# Side-chain substitutions in a minibinder against a carboxymuconolactone decarboxylase family protein

The target, from the Terrabacteria group, had this sequence: MDNQGVIIMALIQLSENGTTPFQKLLGYNKDIMLSWSNLSESLETDNQLSSDLKEEIRSMLAQNHGCAYCKAKGKPSGKFTDEKSMICLGFVDVYMKLGTEIPDYILQTLNDHLTEAEMSELIAFITFTTCQQYFGAIMKLEV

The starting design was a 63-residue minibinder: QEFLRDLMEKFAKKFKKSDDSDERREKVEDAIKRMFKNALSDEEFEKFERMFDRIVDSDDDDQ

The two are predicted to dock like this:
């Protein structure tokens, strides 16, 4: 992903630190880049929620948040049919429409169907993914 | 199916009793209906949408 043979478009020049173009935008401060990347990796890995489900969530959010780089990583598959996955993906749709002003009964229903650990991970992943995609969008990061 | 039907009924009843502004209520209604759209076929979704509307529009059943 260096600029050898590929032109990466962004609002600012990419730094020399980091592996991906996204990391190189952060790489002007190595501590920020490393902390951000470690959190991203922790949230993307199989844990309370599967990595496959979280990748579906990421791709849904990317279609909504206008980060061209994020959208290029993949489109939603629509292949999840188990009850837990369906309620998580449905909640992502609610989140995209309502932001943080979500009726309490929807939040309570989500909490009734997920463990506290699953609820914590889902919301952390959704909000961090939003943060990443806003950064990519504002920075005009394009493939 | 039965899980999603029970969930839709619960949300429709709670939505019916909400006292938000008309603009806010429309946005919330759209969000709730979209919550189920991805899990259902078009035909199943139409049935759930009609069920939602029946519950919300009912005059004599506030439960």
């Amino acid at each position: 992903m260096d600029n050898q043979g590929v032109i990466i478009m962004a609002l600012i020049q990419l730094s020399e630190n980091g592996t991906t173009p996204f990391q190189k935008l952060l790489g002007y401060n190595k501590d920020i880049m490393l902390s951000w990347s470690n959190l991203s990796e922790s949230l993307e890995t199989d844990n309370q929620l599967s990595s496959d489900l979280k990748e579906e969530i990421r791709s849904m959010l990317a279609q909504n948040h206008g980060c061209a780089y994020c959208k290029a990583k993949g489109k939603p598959s629509g292949k999840f049919t188990d009850e837990k996955s369906m309620i998580c993906l449905g909640f992502v749709d609610v989140y995209m429409k309502l932001g943080t002003e979500i009726p309490d009964y929807i939040l309570q229903t989500l909490n009734d169907h997920l463990t506290e650990a699953e609820m914590s991970e889902l919301i952390a992943f959704i909000t961090f993914t939003t943060c990443q995609q806003y950064f990519g969008a504002i920075m005009k990061l394009e493939v | 199916q039965e899980f999603l039907r029970d969930l839709m009924e619960k949300f429709a009843k709670k939505f019916k009793k909400s006292d938000d502004s008309d603009e806010r209520r429309e946005k919330v209604e759209d969000a709730i209906k979209r919550m189920f759209k991805n899990a259902l076929s078009d035909e199943e979704f139409e049935k759930f949408e009609r069920m939602f509307d029946r519950i919300v529009d009912s005059d004599d059943d506030d439960q």

The target site was mostly helical. It combined nonpolar residues, including Met86, Ile87, Val94, Leu98, Tyr105 and Ile106, with the charged Glu83, Asp93 and Lys97 and a loop running from Glu101 to Pro103. The binder met it with two helices, the first contributing residues between positions 3 and 14, the second between 24 and 38. Below, residues numbered under 40 belong to the binder, and those from 60 upward to the target.

All structures and substitution effects were computed, not measured. Each variant was made from the best design so far and compared with it.

## 1. V28W

Val28, in the binder's second helix, rested against target Leu98 and Pro103. With tryptophan in its place, predicted binding was greatly reduced. No reliable bound arrangement emerged, perhaps because the large indole ring could not fit a space suited to valine.

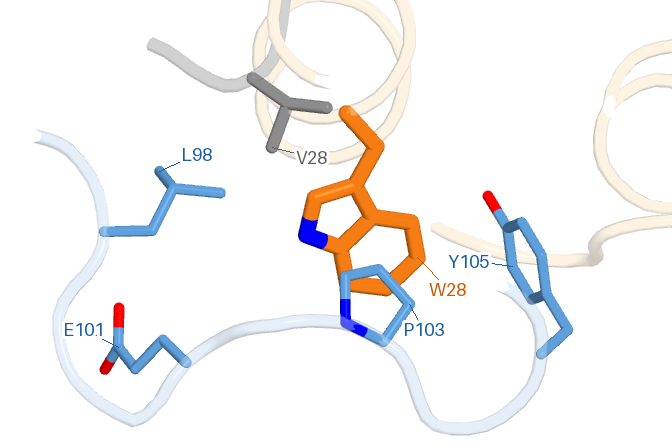
V28W near target Leu98 and Pro103, with the old side chain gray, the new one orange and target residues blue. These views use one predicted model apiece and draw its polar contacts as dashes; some don't hold up in repeat predictions, and the text doesn't count them.

## 2. A31W

One turn along, Ala31 touched target Lys97 and Leu98. Tryptophan here was predicted to be severely damaging, and the binder's placement became uncertain. Alanine lets a helix approach its partner closely, which a bulky ring probably prevented.

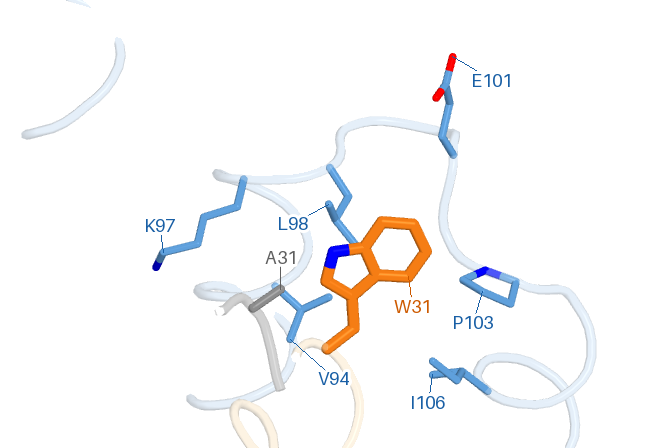
A31W beside target Val94, Lys97 and Leu98.

## 3. K27W

Lys27, also in the second helix, lay against target Leu98. The tryptophan variant ranked lower. Its ring contacted Lys97 instead; elsewhere, Phe3 and Asp30 gained packing while Leu7 and Arg34 lost some. Giving up the Leu98 contact may have outweighed the gains.

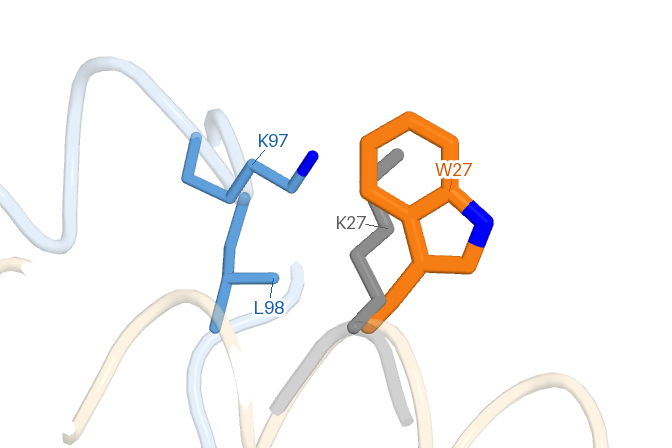
K27W with target Lys97 and Leu98.

## 4. L7F

In the first helix, Leu7 touched target Thr109. When phenylalanine replaced it, the modelled interface deteriorated sharply, leaving no dependable binding position. Both side chains are hydrophobic, so the ring's size or shape was the likelier problem.

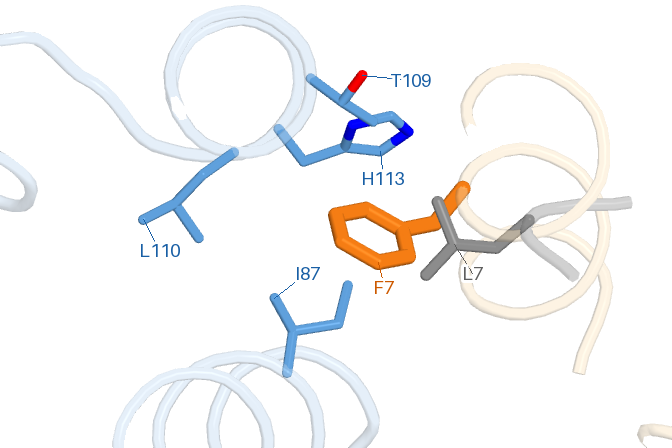
L7F among target Ile87, Thr109, Leu110 and His113.

## 5. R24E

Arg24, early in the second helix, lay along target Glu101 and hydrogen-bonded to its backbone. Substituting glutamate greatly reduced predicted binding, and the complex could not be modelled with confidence. Glutamate cannot donate arginine's hydrogen bond, and its negative charge may also have been repelled by Glu101.

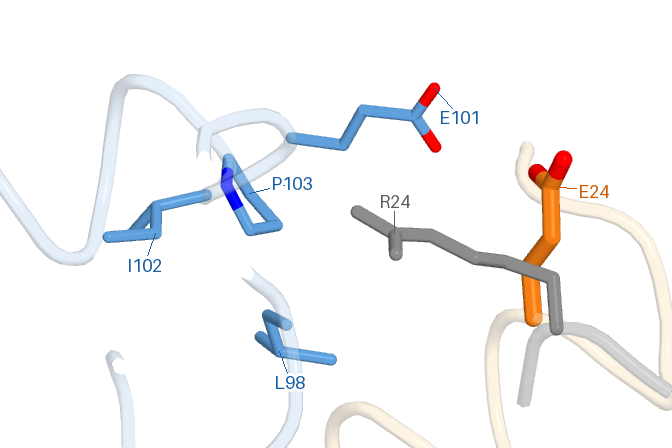
R24E at the target loop of Glu101, Ile102 and Pro103.

## 6. V28M

Methionine, longer and more flexible than valine, was placed at position 28, where Val28 met target Leu98 and Pro103. The variant ranked far lower. Met28 reached Pro103 but lost Leu98, suggesting that even a flexible chain could not reproduce valine's compact fit.

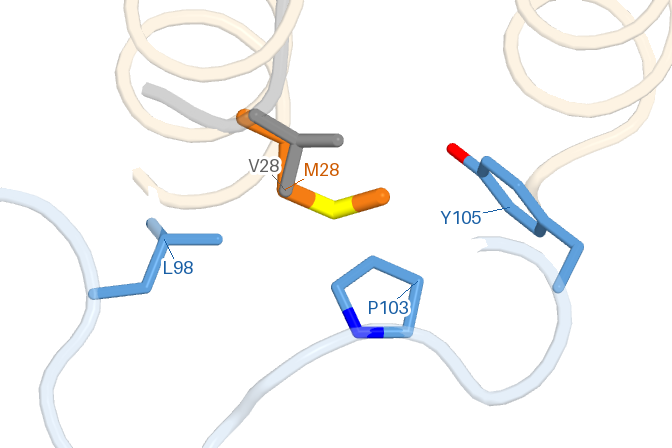
V28M near target Leu98, Pro103 and Tyr105.

## 7. R34D

Arg34, in the second helix, formed a salt bridge with target Asp93 but also pressed against the like-charged Lys97. Changing it to aspartate improved predicted binding, and R34D was carried forward in the new best design so far.

Asp34 formed a salt bridge with Lys97, while binder Asp30 lost its own bridge to that lysine and Leu7 lost contact with Thr109. Turning a repulsion into an attraction apparently outweighed these losses and that of the Asp93 bridge.

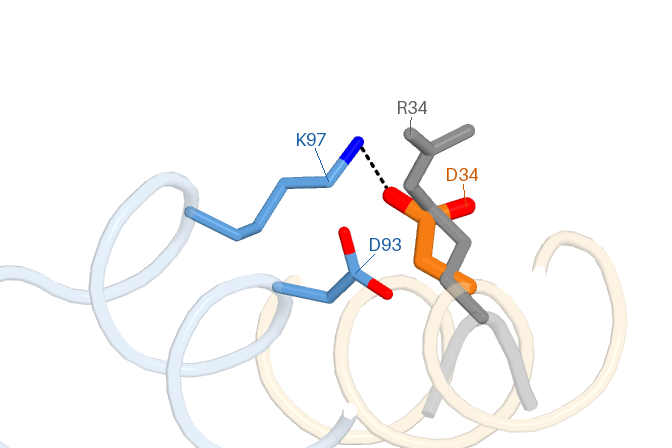
R34D with target Asp93 and Lys97.

## 8. R24S

Serine next replaced Arg24, the binder's link to the backbone of target Glu101. Predicted binding was reduced. Ser24 made no persistent target contact, probably being too short to reach the loop. A loss with a neutral residue suggested that arginine contributed something of its own, beyond avoiding glutamate's charge.

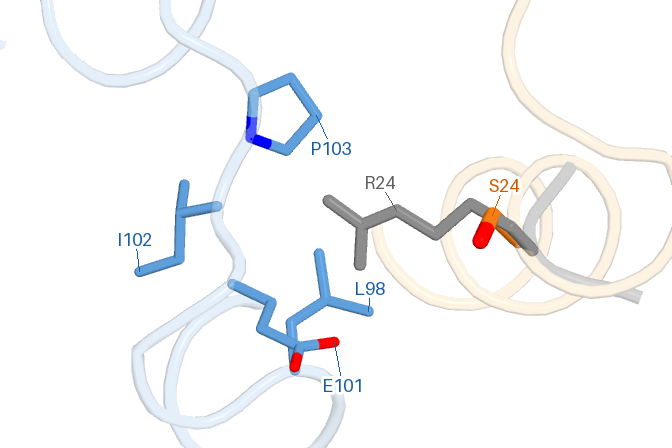
R24S near target Leu98 and the Glu101 to Pro103 loop.

## 9. F3K

Phe3, at the start of the first helix, contacted target Glu83, Ile87 and His113 in the best design so far. Lysine was predicted to be highly damaging. Lys3 formed a salt bridge with Glu83 but touched neither Ile87 nor His113. Although Leu7 and Asp34 gained packing, the ion pair seemed a poor exchange for the ring's broad contact.

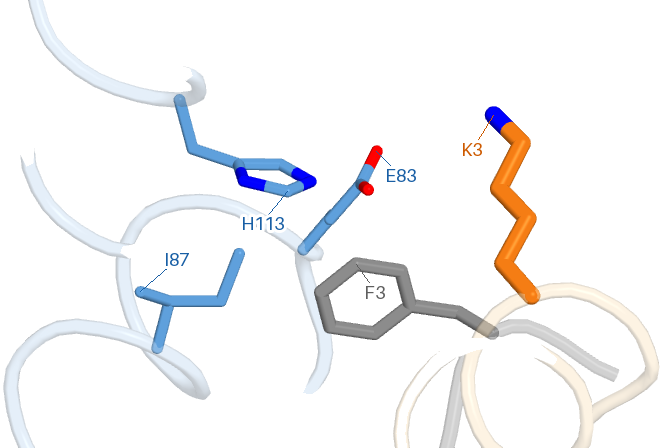
F3K with target Glu83, Ile87 and His113.

## 10. V28F

Val28, against target Leu98 and Pro103, was changed to phenylalanine. The modelled interface deteriorated markedly. The ring kept both partners, but Ala31 lost Val94, Ile32 lost Ile106, and Arg24 traded its backbone hydrogen bond for a salt bridge with Glu101. The added bulk probably held the helix away from the target, consistent with the other enlargements here.

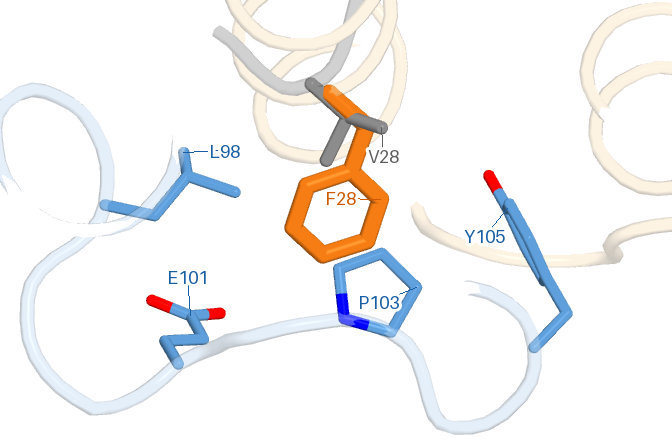
V28F near target Leu98, Glu101, Pro103 and Tyr105.

## 11. K14Q

Lys14, in the first helix, leaned on target Tyr105. With glutamine, predicted binding was essentially unchanged, and lysine was retained. Gln14 made the same contact, suggesting that it depended on the side chain's methylene groups more than on charge.

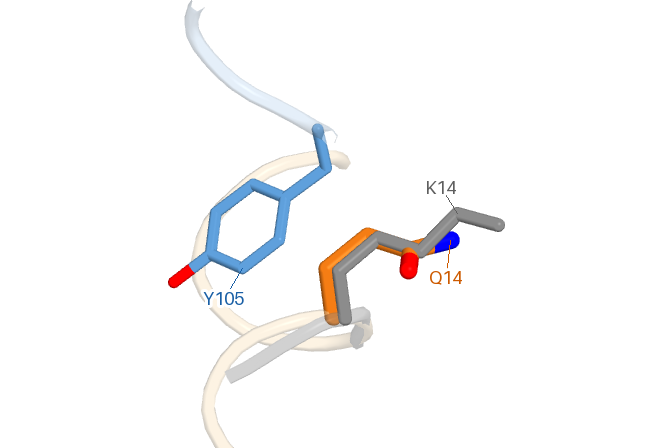
K14Q beside target Tyr105.

## 12. F11R

Phe11, a turn earlier, contacted target Tyr105, Ile106 and Thr109. The arginine variant ranked far lower and had no reliably defined position on the target. Replacing an aromatic ring with a charged group probably sacrificed packing on this largely nonpolar patch.

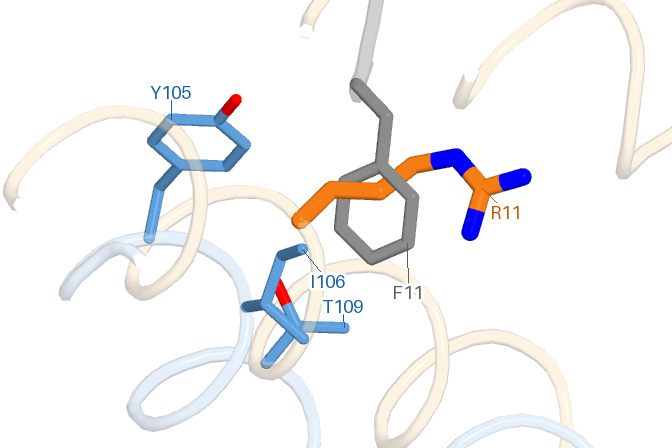
F11R, overlaid on the earlier design's pose, with target Tyr105, Ile106 and Thr109.

## 13. M35T

Met35, in the second helix, covered target Gly90 and Val94. Threonine greatly reduced predicted binding, and no convincing complex was obtained. Glycine leaves a hollow on a helix surface, which short, polar threonine was probably unable to fill.

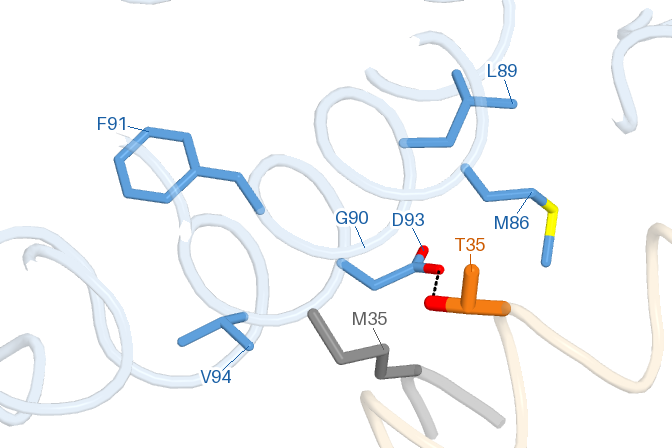
M35T near target Gly90, Asp93 and Val94.

## 14. D30N

Asp30, in the second helix, still touched target Lys97, though without a salt bridge. Asparagine was predicted to be tolerated but offered no clear advantage, so aspartate stayed. Asn30 kept the contact, and Arg24 gained a salt bridge with Glu101. With Asp34 pairing with Lys97, a second negative charge appeared dispensable.

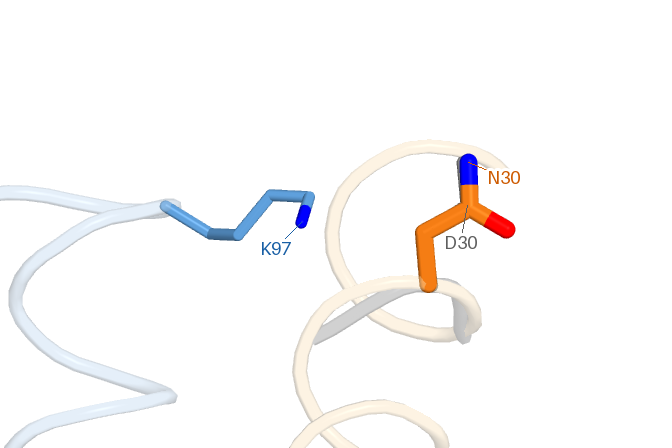
D30N beside target Lys97.

## 15. M35N

Asparagine was substituted for Met35, which lay over target Gly90 and Val94. This variant ranked far lower. Asn35 touched Gly90 and hydrogen-bonded to the backbones of Met86 and Gly90, but lost Val94. The binder shifted, gaining some contacts while separating Phe3 from His113, Phe11 from Tyr105 and Ala31 from Leu98. The new hydrogen bonds apparently could not replace nonpolar packing.

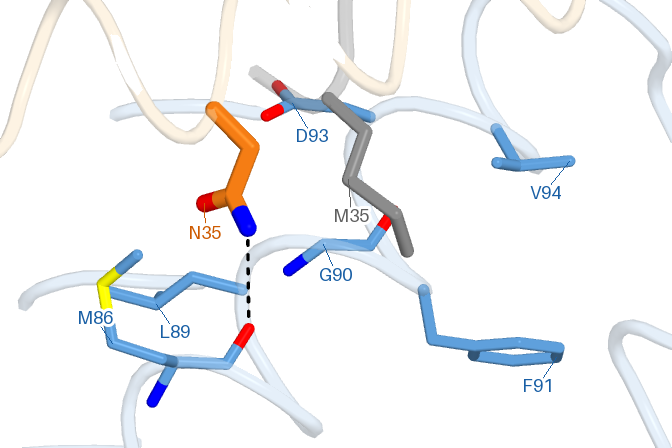
M35N near target Met86, Gly90 and Val94.

## 16. M35F

Phenylalanine then took the place of Met35 over target Gly90 and Val94. Predicted binding was about the same, and methionine was kept. Phe35 preserved both contacts and added Ile87 and Phe91, while Ile32 lost Ile106, possibly offsetting the gain. This position seemed to need a sizeable hydrophobic group, with some freedom of shape.

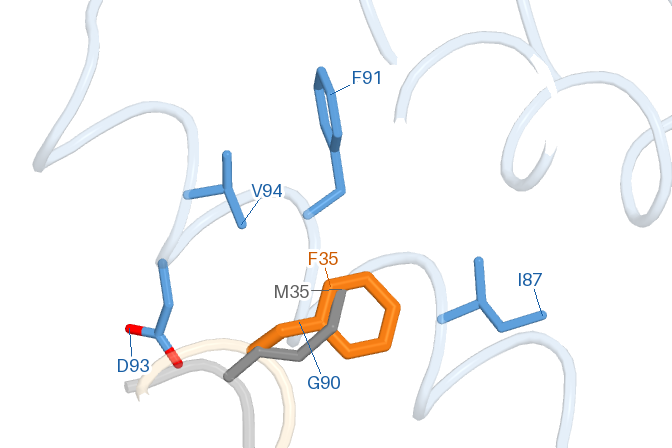
M35F among target Ile87, Gly90, Phe91 and Val94.

## 17. N38G

Asn38, late in the second helix, hydrogen-bonded to target Asp93. The glycine variant ranked about level with the best design so far and was not adopted. Gly38 had no lasting target contact, and Ile32 lost Ile106. The hydrogen bond probably contributed little, as is common where water can compete.

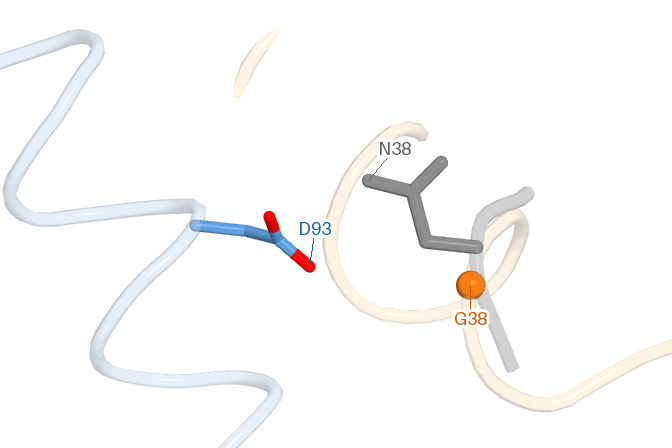
N38G beside target Asp93.

## 18. K27I

Lys27, against target Leu98, was changed to isoleucine. The substitution was predicted to be severely damaging, and the binder could not be placed reliably. The contacts did not explain so large an effect, though both replacements at this position suggested that lysine's slender, flexible chain mattered more than hydrophobicity.

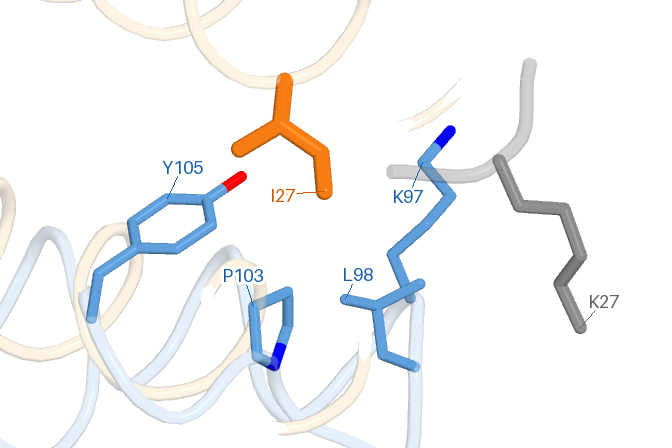
K27I, overlaid on the earlier design's pose, near target Lys97 and Leu98.

## 19. A39R

Ala39, in the second helix, had no consistent contact with the target. With arginine there, the modelled interface improved, and the substitution was kept. Arg39 lay against Met86 and Leu89, hydrogen-bonded to the Leu89 backbone and formed a salt bridge with Asp93. Its long chain and charged tip probably suited this mixed surface, giving Asp93 the positive partner it had lost with R34D.

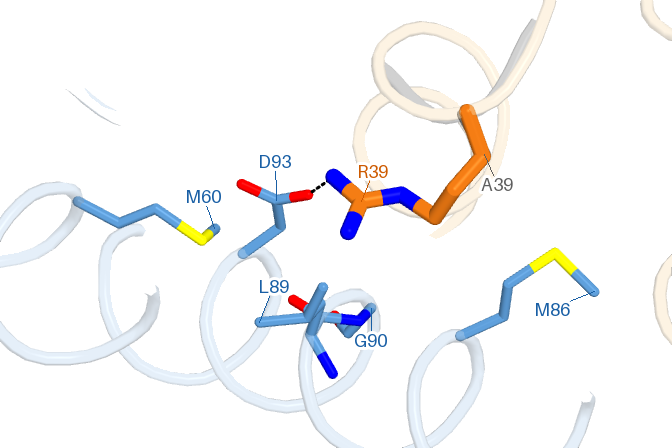
A39R near target Met86, Leu89 and Asp93.

## The final design

The best design overall combined R34D and A39R. It ranked far higher than the starting design, and its interface was predicted with confidence.

Its sequence was: QEFLRDLMEKFAKKFKKSDDSDERREKVEDAIKDMFKNRLSDEEFEKFERMFDRIVDSDDDDQ

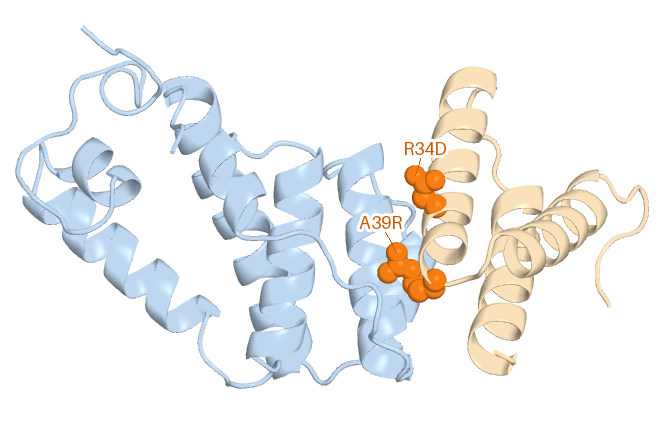
The final complex, with the target pale blue, the binder pale orange and the side chains that differ from the start as orange spheres.

## What the target wants from a binder

The predictions favor a closely fitted nonpolar core. On the binder's first helix, that means aromatic rings at position 3, near target Glu83 and His113, and at position 11, against Tyr105, Ile106 and Thr109, with leucine preferred to phenylalanine at 7. On the second helix, it means small residues at 28 and 31, facing the surface around Leu98, and a large hydrophobic residue, methionine or phenylalanine, at 35 over Gly90 and Val94.

Around this core, the predictions favor charges matched to their target partners: arginine at 24 for the Glu101 loop, aspartate at 34 for Lys97, and arginine at 39 for Asp93 and the Leu89 backbone. Lysine is preferred at 27, beside Leu98. Positions 14, 30 and 38 appear more permissive, though each was tested with only one alternative.

The changes to avoid are added bulk at 7, 28 or 31, tryptophan or isoleucine at 27, loss of the arginine at 24, and polar or charged replacements at 3, 11 or 35. In these models, a new salt bridge or hydrogen bond did not make up for lost core packing.